Tuning a minibinder against a Dyadobacter restriction endonuclease

The target is a restriction endonuclease from Dyadobacter, or possibly one domain of it: MADFDFSTLNSSDLEKLVGDLLNAKHRALGDHIEFKTFKDGKDKGIDLLYSTKDSEYEIVGQVKHYYRSGYKALATHLKKTEAEKVNRLRPKKYLFATSVDLSVANTEEIRDIFHPYLNSADILGKAQINAP

The starting design was a helical minibinder of 64 residues: SYGRIVRRFLRDAEKARTPKDMLRAARRFLRDIRREARKNGDEDLEYTADRLLIMVLLQEGALQ

Predicted structure:
Amino acid sequence: MADFDFSTLNSSDLEKLVGDLLNAKHRALGDHIEFKTFKDGKDKGIDLLYSTKDSEYEIVGQVKHYYRSGYKALATHLKKTEAEKVNRLRPKKYLFATSVDLSVANTEEIRDIFHPYLNSADILGKAQINAP
Amino acid sequence: SYGRIVRRFLRDAEKARTPKDMLRAARRFLRDIRREARKNGDEDLEYTADRLLIMVLLQEGALQ
Repeated sequence: MADFDFSTLNSSDLEKLVGDLLNAKHRALGDHIEFKTFKDGKDKGIDLLYSTKDSEYEIVGQVKHYYRSGYKALATHLKKTEAEKVNRLRPKKYLFATSVDLSVANTEEIRDIFHPYLNSADILGKAQINAP
Repeated sequence: SYGRIVRRFLRDAEKARTPKDMLRAARRFLRDIRREARKNGDEDLEYTADRLLIMVLLQEGALQ
């Protein structure tokens, strides 16, 4: 690593660097949380993040990118598809992030879709993700 | 440059004593990589940095 050339950093290198360091550091510090992801498409995909402890789902996080579809399409998909998945998992805590701008009303609707697993404080919208 | 940003991240990661320290370092790093990729027009790297940043932010929330 002493003379590693980073002038050509690519997406695969970035994922490996971040993932390997985070997982190694968590394990060295005795954490039970594991950083896992699923690959998905840019505009229509859902990235899933799992955290488990003692063979139970402690935390389930979900990322949904809708760059062009907007909130209404997101809400419809969450109601029809993702709410049932979360209900079957019965996580202790659910976290949700999206690249879509969320109003207060949007945030309340998403919270209600995933009741009782999702708190409003655990919803990240575009503003929170893009914050400095 | 990417090199300067990565070297700073590696130093911060070496100094990190808690999971929160490490996640904070990763958050700063990924924001800097996203900004540099955007400036260079590297859409794939920008998207990947954004995805990883979101995952770090969620994990920070889990430790609250």

The site on the target includes a helix running from about Ser11 to Leu29, strands carrying Phe35, Asp47, Val63 and Ala97, and loops bearing Asp31, His65 and Asp122. All structures and binding effects described here were computed, and none was measured in a laboratory. Each variant made a single replacement in the running best and was compared with it.

The first variant was I54M, in the binder's third helix. The starting design could not be placed on the target with confidence, so Ile54 had no reliable contacts to describe. Predicted binding was improved, and the variant became the running best. Met54 lay against the target's Val63, His65, Ala97, Thr98, Ser99 and Ile129. Methionine is unbranched and more flexible than isoleucine, which may have let it settle into this partly nonpolar patch.

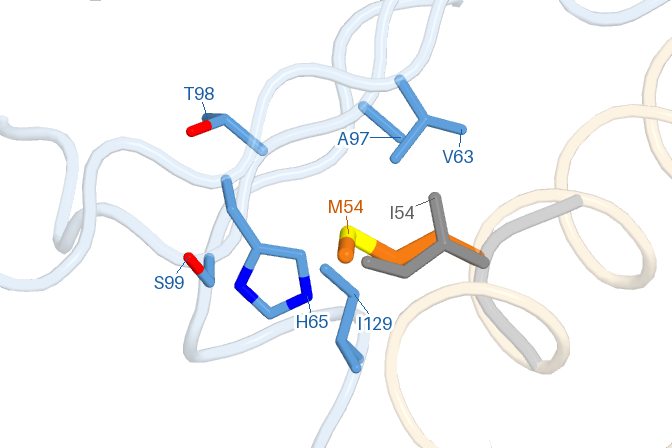
I54M beside the target's Val63, His65, Ala97 and Ile129, with the old side chain gray, the new one orange and target residues blue. Each close-up shows one of several predicted models, with close polar atoms joined by dashes; the description keeps to bonds found in a majority of the models.

Further along that helix, G61R replaced a glycine that only grazed the target's Lys93. The calculation favored this variant, and it was carried forward. Arg61 rested on the target's Ala121 and formed a salt bridge with its Asp122, while the binder's Leu58 gained contact with target Gln62. The charge pair probably helped, and arginine also suits a helix better than glycine does.

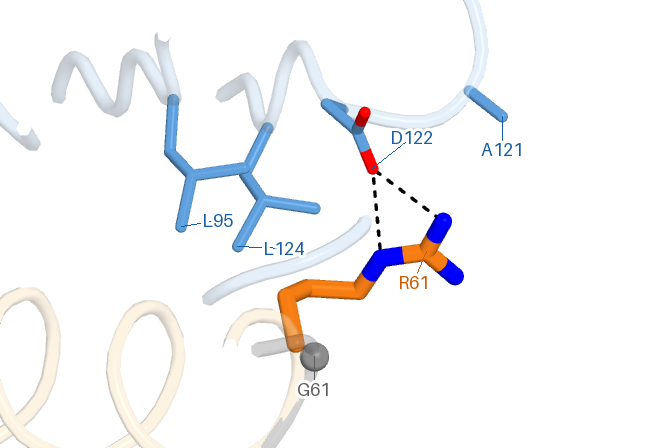
G61R with the target's Leu95, Ala121, Asp122 and Leu124.

In the first helix, Leu10 lightly brushed the target's Phe6, Leu17 and Leu21. With L10Y, predicted binding was essentially unchanged, so leucine stayed. The tyrosine ring pressed more fully against those same residues, but the closer fit brought no clear benefit.

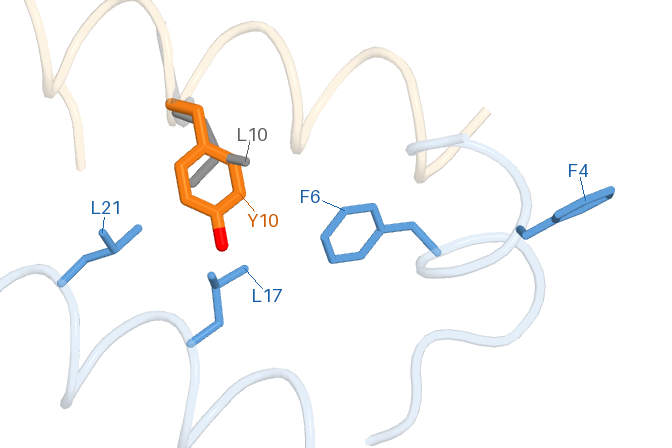
L10Y with the target's Phe4, Phe6, Leu17 and Leu21.

I33F put an aromatic ring in the second helix, where Ile33 sat against the target's Leu14. The calculation had no clear preference, and the running best stood. Phe33 reached target Leu9 as well as Leu14, and the binder's Val6 met target Leu17. However, the binder's Tyr2 came off Leu9, and its Phe9 and Phe29 came off Leu17, so gains and losses may have cancelled.

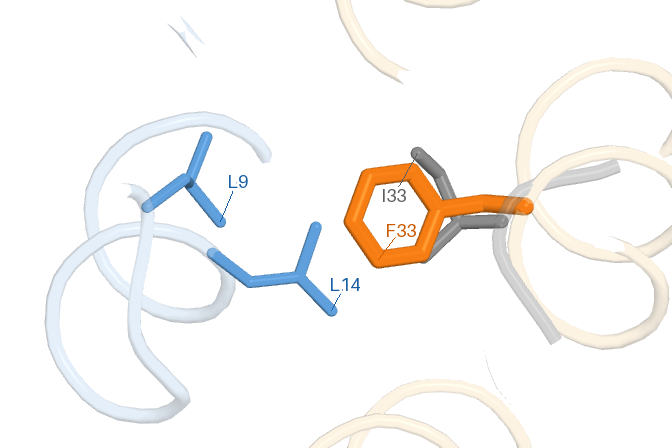
I33F with the target's Leu9 and Leu14.

Also in the second helix, L23W enlarged a leucine that made only glancing contact with the target's Leu22. This variant was expected to bind about as well as the running best and was set aside. For all its size, Trp23 merely skimmed target His26, which suggests that the extra surface found little to bury itself against. The binder's Gln59 also lost its hydrogen bond to that histidine.

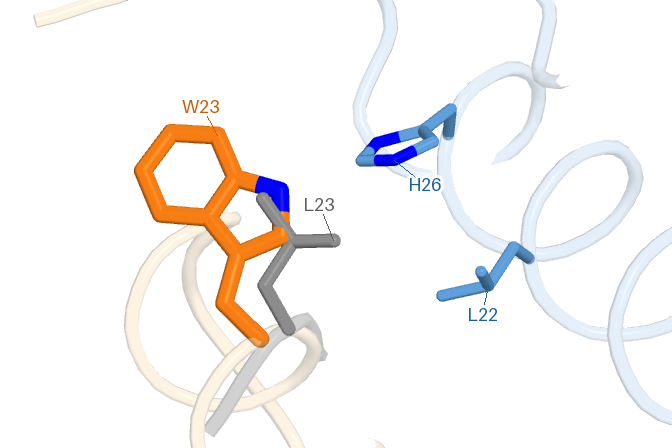
L23W with the target's Leu22 and His26.

L52S removed a third-helix leucine that lay on the target's Leu14, Glu15, Val18 and Phe35. Predicted binding stayed about level, and Leu52 was retained. Ser52 was left with just a faint contact to target Glu15, and the binder's Tyr47 parted from target Tyr67. The contacts do not explain why giving up so much nonpolar packing cost so little.

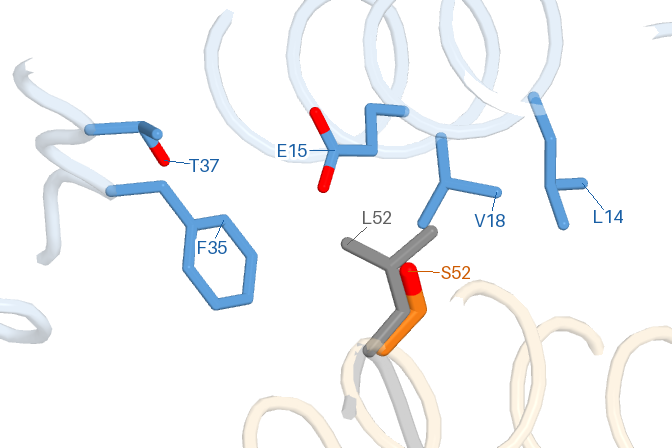
L52S with the target's Leu14, Glu15, Val18 and Phe35.

One turn earlier, Ala49 just reached the target's Leu14, and A49Y swapped it for a much larger side chain. The variant was expected to be a weaker binder and was dropped. Tyr49 did pack against Leu14, but the binder's Tyr2, Phe9 and Pro19 lost their contacts with target Leu9, Leu17 and Leu29, respectively. New hydrogen bonds appeared at the binder's Tyr47 and Arg61. The ring may have been too bulky to fit without shifting the binder.

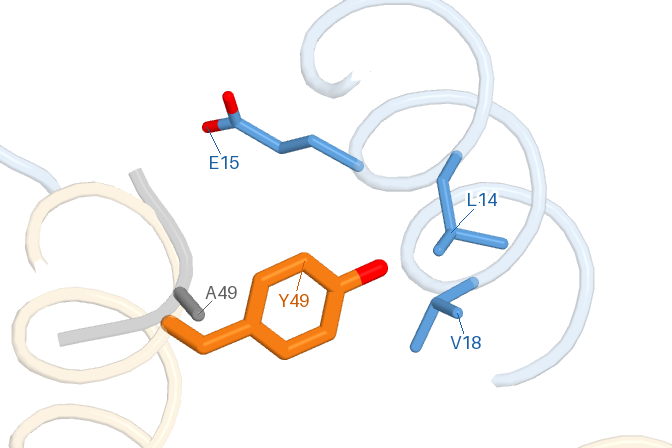
A49Y with the target's Leu14, Glu15 and Val18.

The next variant was L58W. The binder's Leu58, in the third helix, nestled among the target's Gly61, Gln62, Leu95, Phe96, Ala97 and Leu124. Predicted binding was sharply reduced, and the replacement was discarded. Trp58 kept most of these neighbors, trading Gln62 for Leu48, but the binder's Arg61 lost its salt bridge with target Asp122, and its Gln59 and Ala62 lost packing against target Ile33 and Ile59. A pocket that suited leucine probably could not take tryptophan without displacing this end of the helix.

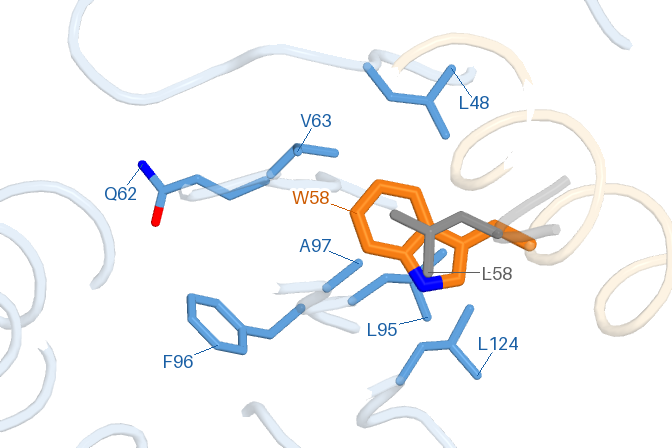
L58W with the target's Leu48, Gln62, Leu95, Phe96, Ala97 and Leu124.

At the start of the binder's second helix, P19S replaced a proline resting on the target's Leu29 and Asp31. The calculation strongly favored it, making this the new running best. Ser19 formed hydrogen bonds with target His26 and Asp31. The binder's Leu23 now packed against target Leu22 and His26, and its Arg61 against target Leu95. A small hydroxyl-bearing side chain likely satisfied the polar groups here, as proline could not, while letting the helix sit close.

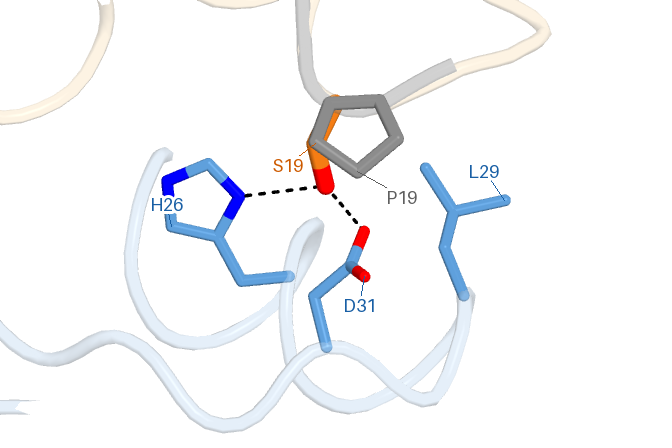
P19S with the target's His26, Leu29 and Asp31.

Q59M exchanged an amide for a nonpolar side chain of similar length in the third helix. Gln59 had been hydrogen-bonded to the target's His26 while lying on its Ile33 and Phe35. Predicted binding was reduced, so glutamine stayed. Met59 preserved the packing but not the hydrogen bond. The binder's Ser19 also lost its bond to His26, and its Leu23 left target Leu22. Disruption of this whole cluster is a plausible cause, since losing the Gln59 bond in L23W, before Ser19 was present, had made little difference.

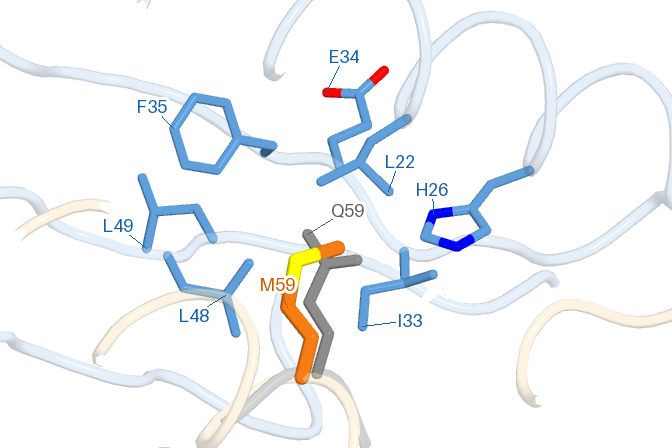
Q59M with the target's Leu22, His26, Ile33 and Phe35.

S19R returned to the start of the second helix, where the serine was hydrogen-bonded to the target's His26 and Asp31. It was disfavored by the calculation, and Ser19 was kept. Arg19 made a salt bridge with target Asp31 and leaned on His26 and Ile33, but it had no hydrogen bond to the histidine, and the binder's Leu23 lost its packing on target Leu22 and His26. Taken with the proline result, this suggests that the position needs to be both small and polar.

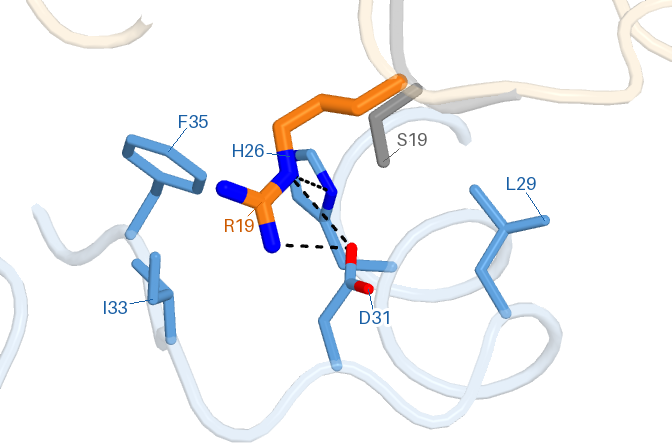
S19R with the target's His26, Leu29, Asp31 and Ile33.

In the middle of the binder's second helix, Ala26 sat against the target's Leu22. A26F was expected to be a weaker binder and was not taken forward. Phe26 spread across target Val18, Leu21 and Leu22, and the binder's Met22 and Met55 picked up contacts. Yet the binder's Phe9 left target Leu17, and hydrogen bonds were lost between its Ala16 and target Lys25 and between its Ser19 and target His26. The ring probably wedged apart helices that alanine allowed to meet.

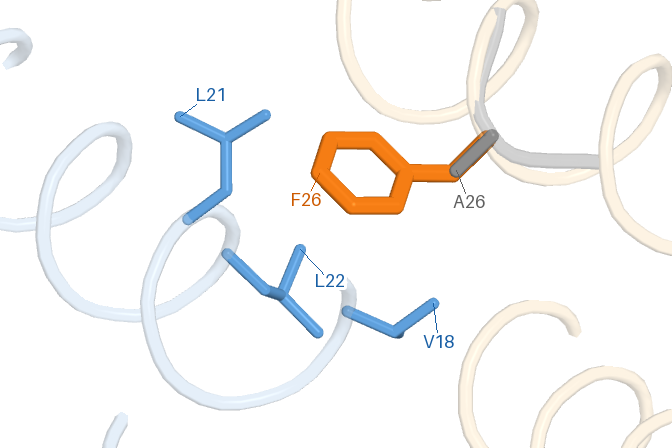
A26F with the target's Val18, Leu21 and Leu22.

R51E reversed the charge of a third-helix arginine that formed salt bridges with the target's Glu15 and Asp47. Predicted binding was about the same, leaving the running best in place. Glu51 paired with target Lys44 instead and packed against Ile46 and His65, and the binder's Tyr47 also reached Lys44. With both acidic and basic partners nearby, either charge could apparently be accommodated.

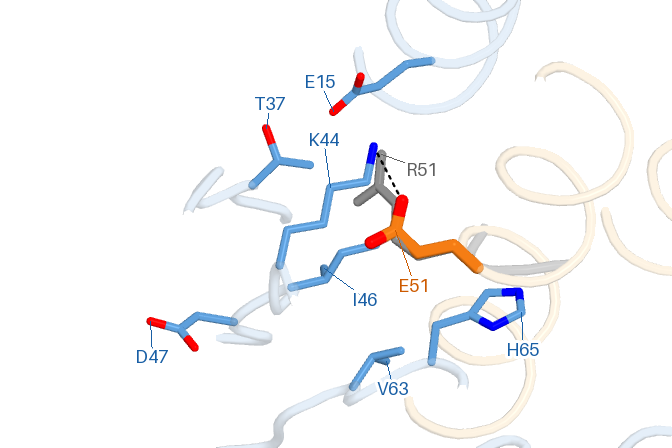
R51E with the target's Glu15, Lys44, Ile46, Asp47 and His65.

Near the start of the third helix, L45I altered a leucine that touched the target's Asn10 and Leu14 and made a backbone hydrogen bond with its Ser11. The calculation neither favored nor disfavored the variant, so leucine remained. Ile45 lay against target Leu9, Asn10 and Ser11. The backbone bonds from binder positions 44 and 45 to Ser11 disappeared, and the binder's Leu30 and Ile33 left target Leu14, so this region seemed to tolerate some rearrangement.

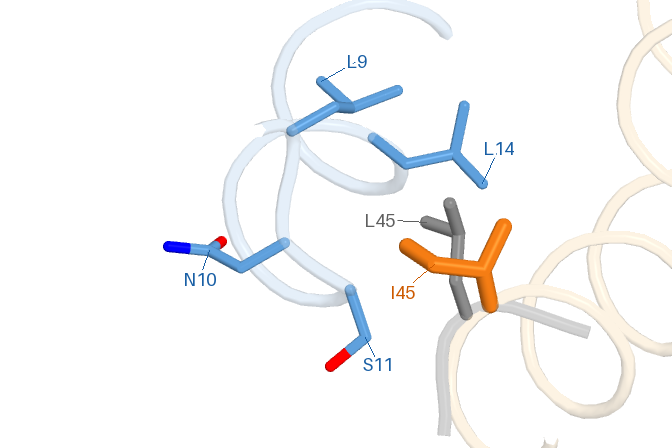
L45I with the target's Leu9, Asn10, Ser11 and Leu14.

R7K swapped one basic residue for another in the first helix, where Arg7 had no persistent contact with the target. Predicted binding was effectively unchanged, and arginine was kept. Lys7 likewise held no lasting contact, which fits a neutral result, although the binder's Tyr47 gained a hydrogen bond to the backbone of target Lys42.

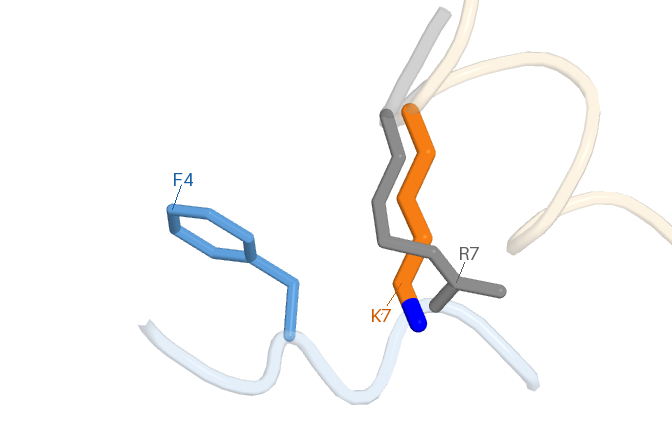
R7K with the target's Phe4.

R51H put a shorter, mostly uncharged side chain in place of the binder arginine that bridged to the target's Glu15 and Asp47. The variant was expected to bind much like the running best and did not replace it. His51 gave up the salt bridges and rested on target Val63 and His65. With arginine, glutamate and histidine all faring alike, those bridges appeared dispensable, perhaps because each side chain found partners of its own.

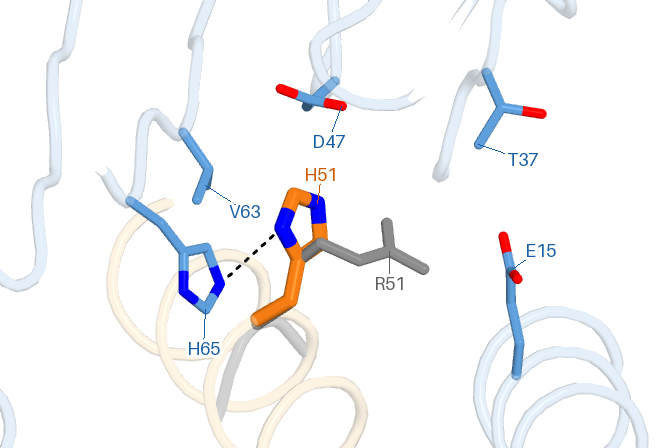
R51H with the target's Glu15, Asp47, Val63 and His65.

The best design overall carried I54M, G61R and P19S. It had a confidently modelled interface and was expected to be a much stronger binder than the starting design. Its sequence was: SYGRIVRRFLRDAEKARTSKDMLRAARRFLRDIRREARKNGDEDLEYTADRLLMMVLLQERALQ

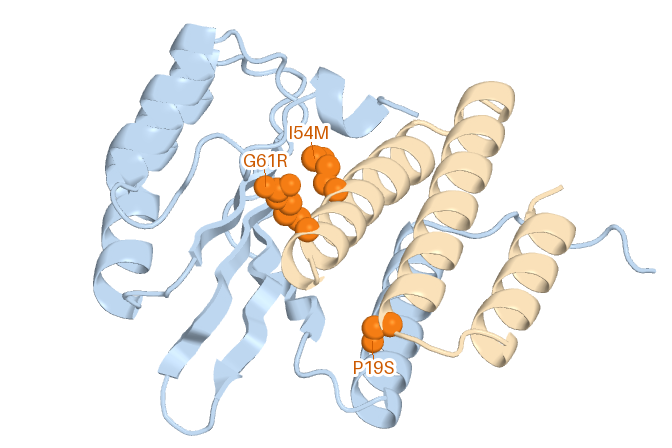
The final complex, with the target pale blue, the binder pale orange and the side chains that differ from the start as orange spheres.

For this target, the predictions favor a binder whose third helix lies across the strands. They favor a flexible methionine at binder position 54, against the target's Val63, Ala97 and Ile129, and a leucine-sized side chain at 58, against its Leu95, Phe96 and Leu124. Arginine at 61 supplies a positive charge for target Asp122. Around the target's His26, they favor polar partners: a small serine at binder position 19, which also reaches target Asp31, and glutamine at 59. The binder's Phe9, Met22, Phe29 and Leu30 cover the nonpolar face of the target's helix in the model, though they were never varied.

The predictions disfavor bulky rings at binder positions 26, 49 and above all 58, along with proline or arginine at 19 and methionine at 59. Positions 7, 10, 23, 33, 45, 51 and 52 tolerated the replacements tried, without clear gain. A larger side chain or a new salt bridge was not enough in itself, and the calculation favored replacements that suited their local partners while leaving the neighboring contacts intact.